Scientist: The surface this nanobody covers combines a helix face, a strand and neighboring loops on an Arcobacteraceae protein containing an FtsZ C-terminal domain.

The target is: MNENIIVDDADYKTILSKGGRVERFSGSFHNNDSEESVLKPIMNDLKYAKGLLVKFTLSNEDLSLGDIEKFMIKINEITNKDAAIIFGVYYEDLKAGTFKCDILISGLPEN

The starting nanobody is: EVQLVESGGGLVQAGGSLRLSCVASGIRIRFARLAWYRQPPGNERDWVATIYFGLTDYADSVKGRFTVSRDNAKNTLYLQMNSLEPEDTATYYCWDQARNIWGQGTLVTVSS

The predicted pose of the binder on its target:
Amino acid sequence: MNENIIVDDADYKTILSKGGRVERFSGSFHNNDSEESVLKPIMNDLKYAKGLLVKFTLSNEDLSLGDIEKFMIKINEITNKDAAIIFGVYYEDLKAGTFKCDILISGLPEN
Amino acid sequence: EVQLVESGGGLVQAGGSLRLSCVASGIRIRFARLAWYRQPPGNERDWVATIYFGLTDYADSVKGRFTVSRDNAKNTLYLQMNSLEPEDTATYYCWDQARNIWGQGTLVTVSS
Repeated sequence: MNENIIVDDADYKTILSKGGRVERFSGSFHNNDSEESVLKPIMNDLKYAKGLLVKFTLSNEDLSLGDIEKFMIKINEITNKDAAIIFGVYYEDLKAGTFKCDILISGLPEN
Repeated sequence: EVQLVESGGGLVQAGGSLRLSCVASGIRIRFARLAWYRQPPGNERDWVATIYFGLTDYADSVKGRFTVSRDNAKNTLYLQMNSLEPEDTATYYCWDQARNIWGQGTLVTVSS
């Protein structure tokens, strides 16, 4: 049985409290996509972030936590070990094999 | 609301072993960066060990003697402490890094 891992308002406040510049990332992907291809647009931001709120929304037909764990591991590897990282996982009626990823990134240095 | 509750502390002779537990509610520990800290009597809290995903790290003073692990099904973090020394006497706390939340602590006393 697949259960949501809920991110609440307190979690958003925690991440936004890191201050700095804020960026948002959203995309739709296949669970067979490589970690590098999914994360490429935000690779540099991940290195400098002080806070991340990472939300995955999985196809409820065929995906589970195991199918997207590689992306969570890669995000954790790239991101500074002192940064706050909060993950959420949700399930929706999406095309089989696909997931959405929405990431709030905070604490970035100013341009 | 996130809560962390430690248990398993007690009195043990030098050379002995204990396993501490930290039961979490309101979060899934599988996805949390969690740590063990300890506070010796009259001193500040010292870092002991960290776990996040499959990665662990240890303070030099406990490396080789202590092991951090987790049971995702029970949503519980463990600290296995072997070859205990009187210097390991402290209140042990678990900590959720992202939310800066501490448990209440569990006292470990190592007698010589």

Colleague: Residues are numbered sequentially along each chain, without an antibody scheme. Every structure and binding effect here is computed, not measured. We compare each mutant with the incumbent, the best design so far.

Scientist: What do F31W and R99W do to the starting binder?

Colleague: They bring a large predicted loss. In CDR1, F31 sits against the target's hydrophobic I5, L65, M72 and F87. In CDR3, R99 forms a salt bridge with target D11 and rests on I86. The mutant has no reliable placement. Tryptophan may crowd the first site and cannot supply the charge at the second, so either mutation could be responsible.

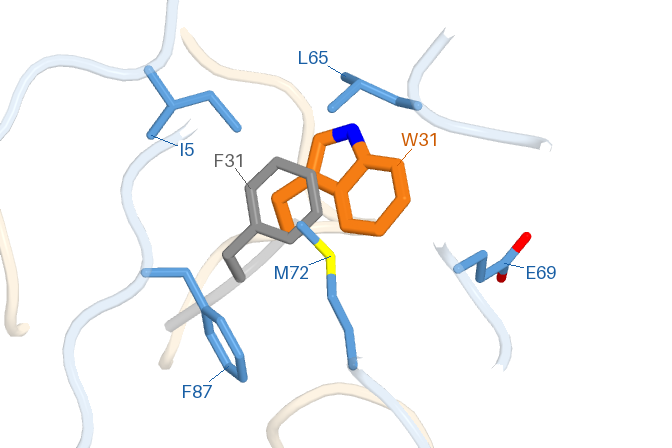
F31W beside target I5, L65, E69, M72 and F87, with the old side chain gray, the new one orange and the target's residues blue. Dashes in these pictures mark polar contacts in a single prediction; the text goes by what most predictions agree on, which may be fewer bonds.

Scientist: How about F31Y, Y52T and A98G?

Colleague: Computed binding goes up, and this becomes the incumbent. Y31 keeps target I5, L65 and M72 but trades F87 for E69, a plausible neighbor for its hydroxyl. In CDR2, T52 meets target N76 as tyrosine does. A98 rests on target A84 and I86, whereas G98 only grazes that region. Binder R33 also gains a hydrogen bond to the target's T79 backbone. This mutant cannot apportion the credit.

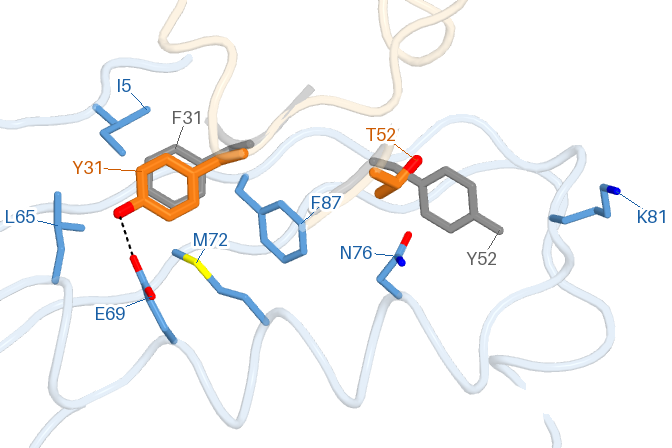
F31Y and Y52T among target I5, L65, E69, M72, N76, K81 and F87.

Scientist: And R28K with R33F, both in CDR1?

Colleague: That pair falls far behind in the prediction. K28 preserves the salt bridge to target E3 but loses I5. R33 donates hydrogen bonds to target N76 and the backbone of T79, N80, K81 and A83. Phenylalanine's ring cannot, and simply lies against N76, I85 and F87. Binder Q97 also loses its bond to target D82. I suspect the vanished arginine network matters most, though it isn't isolated.

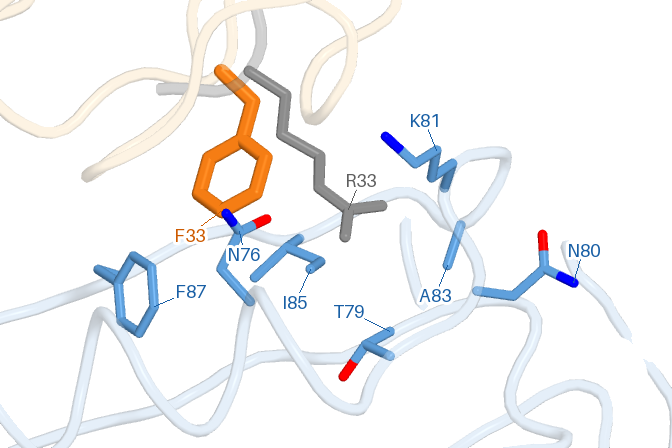
R33F with target N76, T79, N80, K81, A83, I85 and F87.

Scientist: What does Y31R do alone?

Colleague: It underperforms badly in silico, with no trustworthy bound structure. Y31 lies among target I5, L65, E69 and M72. Although E69 is acidic, the rest is greasy, and burying a charge there probably costs more than any pairing repays.

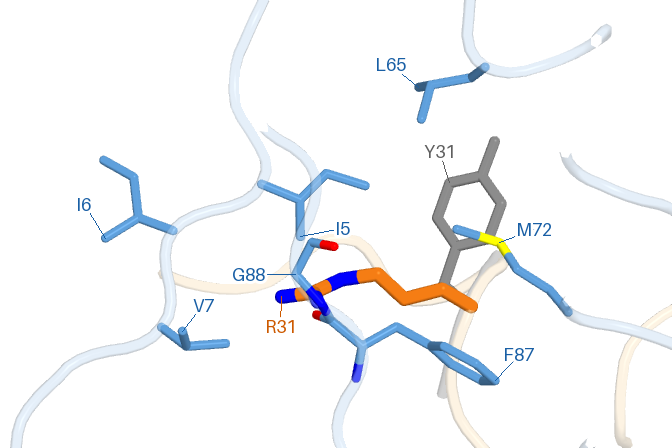
Y31R laid onto the earlier design's pose, near target I5, I6, V7, L65, M72, F87 and G88.

Scientist: Suppose we combine Y31L, F53Y and D57A.

Colleague: Computed binding goes down. L31 still fits the hydrophobic patch, exchanging target E69 for F87. In CDR2, F53 covers target M72, I73, N76 and F87, while Y53 hydrogen-bonds to E69 and leaves N76 and F87. Binder R30 loses its salt bridge to that same E69, so the new bond may displace a useful one. Neither residue at binder position 57 makes lasting contact.

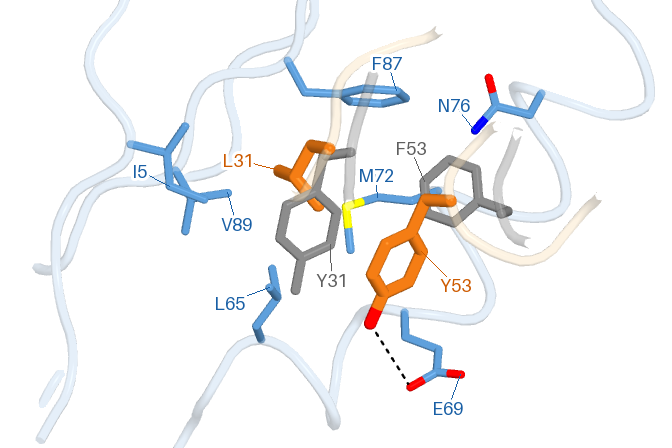
Y31L and F53Y with target I5, L65, E69, M72, N76, F87 and V89.

Scientist: What about R30G and Q97K?

Colleague: The predicted loss is large, and the binder finds no dependable position. Glycine removes R30's salt bridge with target E69. In CDR3, Q97 hydrogen-bonds to the backbone of target K81, D82 and A83. Its amide can both donate and accept, whereas lysine only donates. Either change could explain the result.

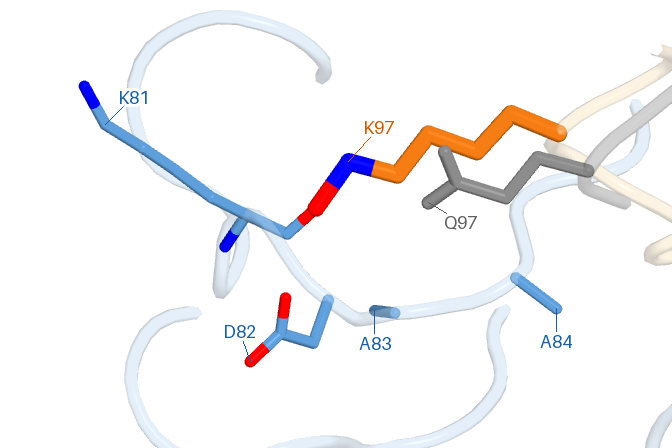
Q97K beside target K81, D82, A83 and A84.

Scientist: How does F53R fare?

Colleague: It comes out far behind in the prediction, with no convincing complex. This single mutation replaces the ring covering target M72, I73, N76 and F87 with a flexible, charged chain. That suggests this part of the helix face wants nonpolar cover.

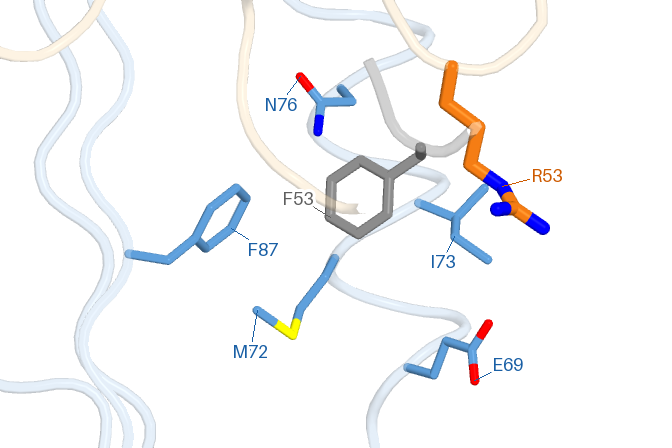
F53R near target E69, M72, I73, N76 and F87.

Scientist: And G98T together with R99K?

Colleague: Computed binding drops sharply, leaving the placement uncertain. G98 skims target T14, I15 and the strand from A84 to I86, where a branched threonine may not fit. Lysine keeps the charge that R99 offers target D11, but has shorter reach and lacks the flat guanidinium group. We can't separate those effects.

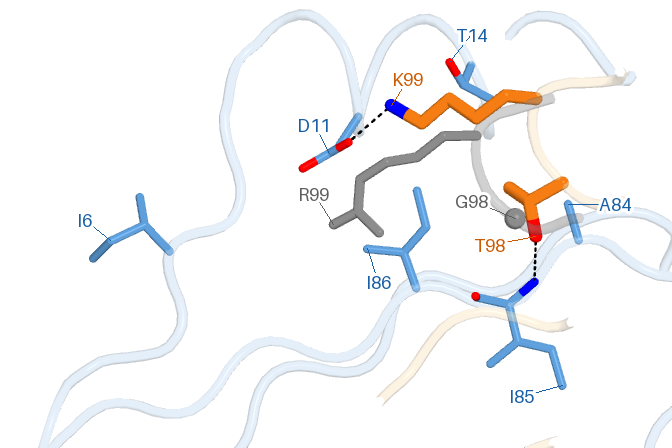
G98T and R99K with target I6, D11, T14, A84, I85 and I86.

Scientist: What happens with R33I, T52N and F53I?

Colleague: The mutant underperforms in silico. I33 retains target I85 but none of the arginine's hydrogen bonds. N52 adds a hydrogen bond to target N76. I53 touches target E69 and I73, giving up M72, N76 and F87. The new bond apparently fails to offset the lost backbone bonds and aromatic cover.

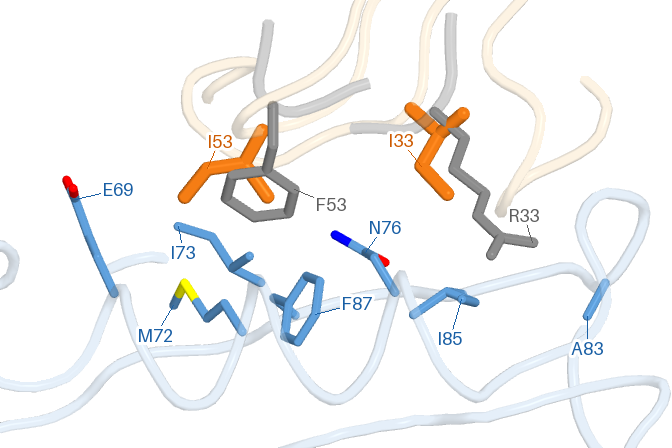
R33I and F53I among target E69, M72, I73, N76, A83, I85 and F87.

Scientist: What is the effect of G98Q?

Colleague: A large predicted loss, with no credible binding arrangement. Glycine lets CDR3 lie close to the target's A84 to I86 strand. Since this is the only mutation, the likely reading is that glutamine needs more room than the site offers.

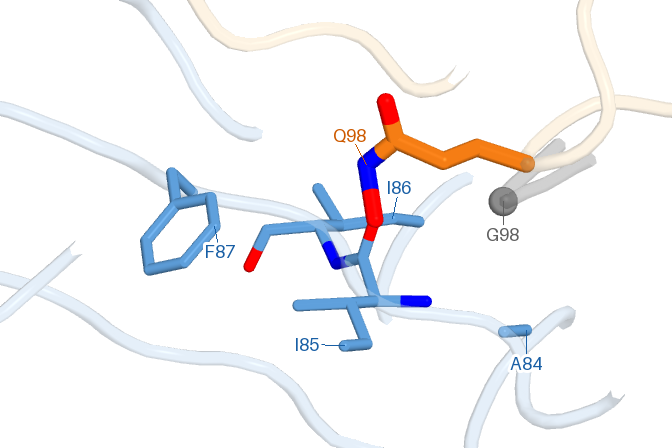
G98Q beside target A84, I85, I86 and F87.

Scientist: And G98A?

Colleague: Computed binding is essentially unchanged, so the incumbent stays. The restored methyl rests on target A84 and I86, and evidently fits without adding much. This also suggests that the earlier gain comes from F31Y, Y52T or both, rather than A98G.

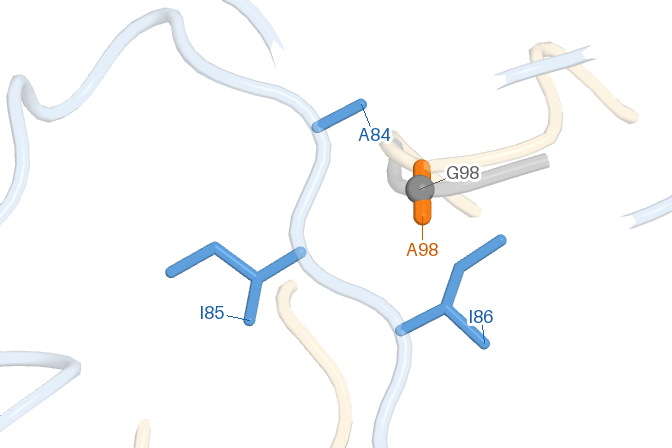
G98A beside target A84, I85 and I86.

Scientist: How do Y31F and G98H perform together?

Colleague: They underperform heavily in silico and give no reliable pose. Y31F removes the hydroxyl from the ring near target E69, but phenylalanine occupies this patch in the starting design. Histidine is the stronger suspect, since its ring must fit where glycine skims the target strand.

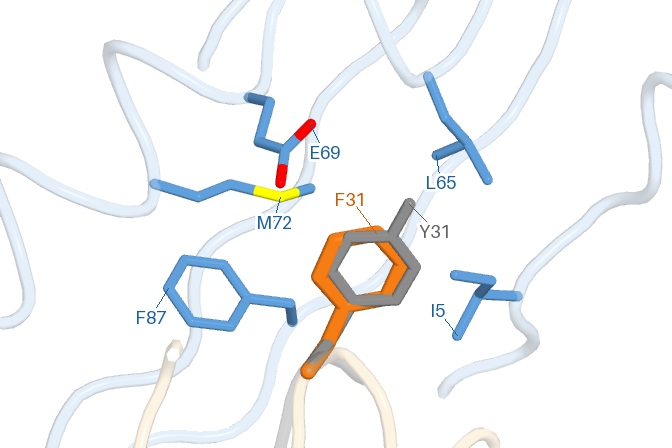
Y31F with target I5, L65, E69, M72 and F87.

Scientist: What about L34M and T52I?

Colleague: This mutant comes out ahead in the prediction and takes over as incumbent. Binder position 34, in CDR1, has no steady target contact before or after. I52 meets target N76 as threonine does, but with more nonpolar surface, and binder F53 gains contact with target E69. A snugger CDR2 or an internal effect of methionine could each contribute.

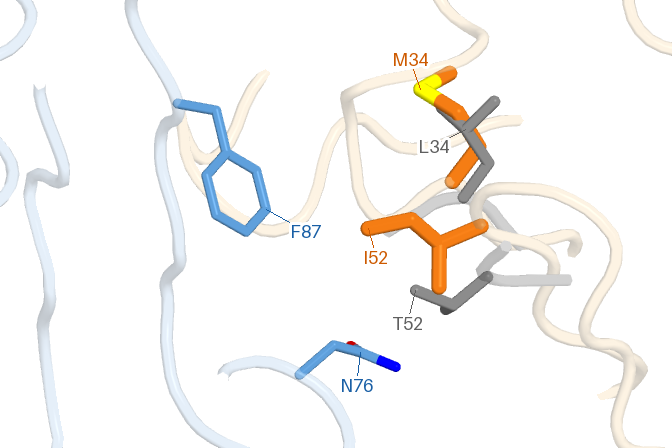
T52I and L34M, with target N76 and F87.

Scientist: Then R28M, L55I and G98T?

Colleague: Computed binding falls steeply, and no dependable complex emerges. Methionine cannot keep R28's salt bridge to target E3. In CDR2, L55 only brushes target N76, so its replacement is hard to judge. Threonine again puts a branched side chain against the target strand, though accompanying mutations cloud its role both times.

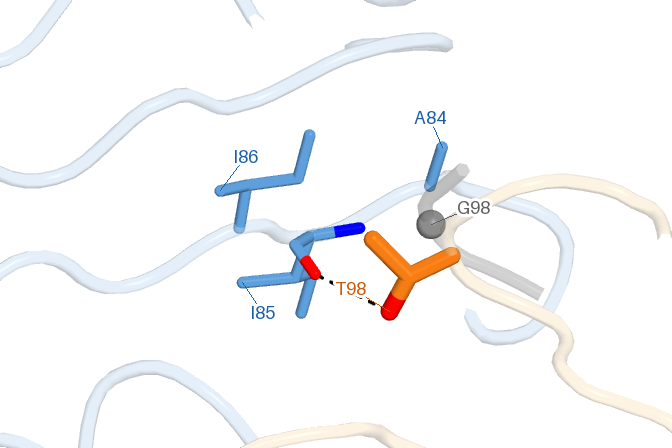
G98T beside target A84, I85 and I86.

Scientist: What does G54D do?

Colleague: It yields a predicted gain and is carried forward in the new incumbent. Neither glycine nor aspartate at this CDR2 position holds a steady target contact, so the contacts don't explain it. Aspartate might influence the loop's shape, but that is conjecture.

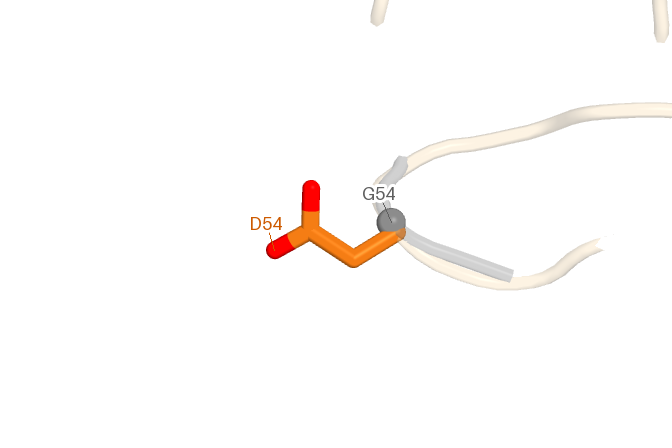
G54D, with no target residue close enough to be drawn.

Scientist: And Y31L with R33S?

Colleague: They land far behind in the prediction, without a reliable placement. Y31 covers target I5, L65 and M72, which leucine also reaches in an earlier mutant. Serine is much too short to span R33's hydrogen bonds from target N76 to A83, making it the likelier cause.

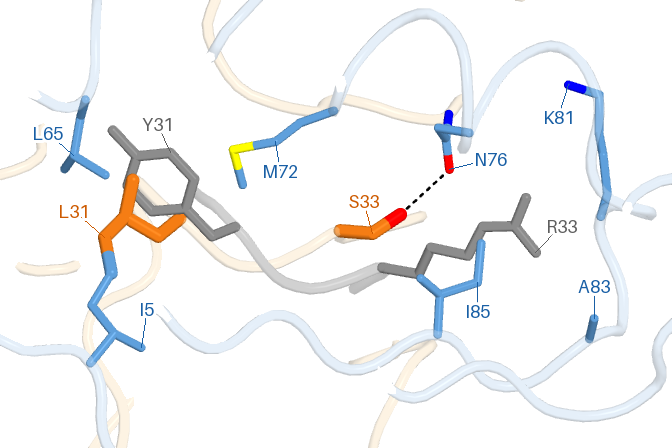
R33S and Y31L with target I5, L65, M72, N76, K81, A83 and I85.

Scientist: How about Y31P and D57Y?

Colleague: The result is a large predicted loss. P31 touches target I5 and F87 but abandons L65 and M72, although binder R30 picks up L65. Proline's short ring probably underfills the patch and may constrain CDR1. Binder position 57, in CDR2, still makes no lasting contact.

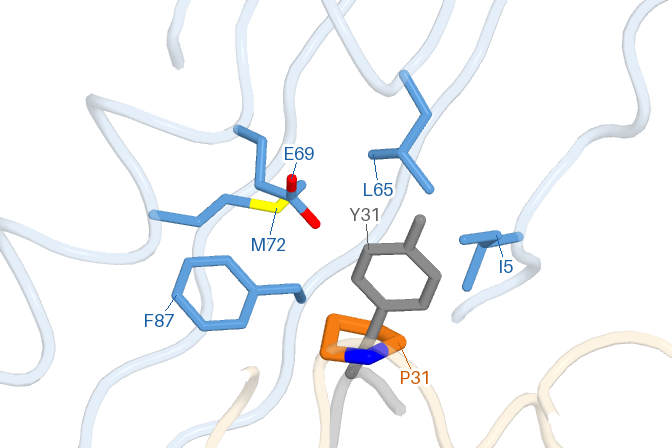
Y31P among target I5, L65, E69, M72 and F87.

Scientist: Which design is best overall?

Colleague: The one carrying F31Y, L34M, Y52I, G54D and A98G. It far outperforms the start in silico, and its interface is predicted with confidence.

Its sequence is: EVQLVESGGGLVQAGGSLRLSCVASGIRIRYARMAWYRQPPGNERDWVATIIFDLTDYADSVKGRFTVSRDNAKNTLYLQMNSLEPEDTATYYCWDQGRNIWGQGTLVTVSS

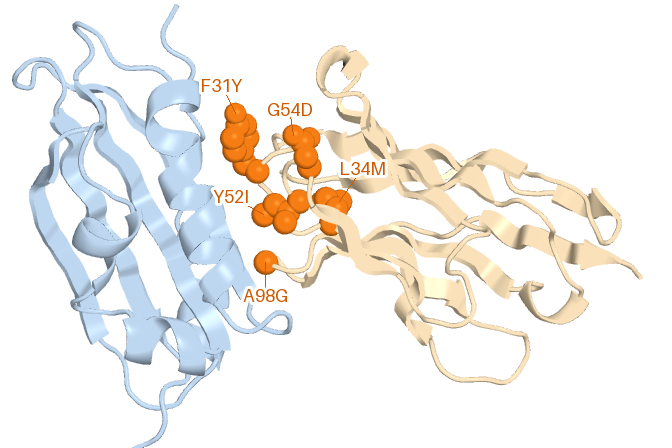
The whole final complex, with the target pale blue, the binder pale orange and side chains that differ from the start as orange spheres.

Scientist: So what does this target want from a binder?

Colleague: The predictions favor an aromatic center with polar anchors around it. Binder Y31 covers target I5, L65 and M72, while F53 covers E69, M72, I73 and F87, and I52 sits against N76. Binder R33 and Q97 hydrogen-bond to the target's backbone in and around the loop after that helix. Binder R28, R30 and R99 pair with target E3, E69 and D11, respectively. These anchors are only ever changed alongside other residues, so their individual worth remains uncertain.

The predictions also favor glycine or alanine at binder position 98, and aspartate at 54 for reasons the contacts leave open. They argue against arginine at 31 or 53, anything larger than alanine at 98, and trading R33's hydrogen bonds for a short or greasy side chain.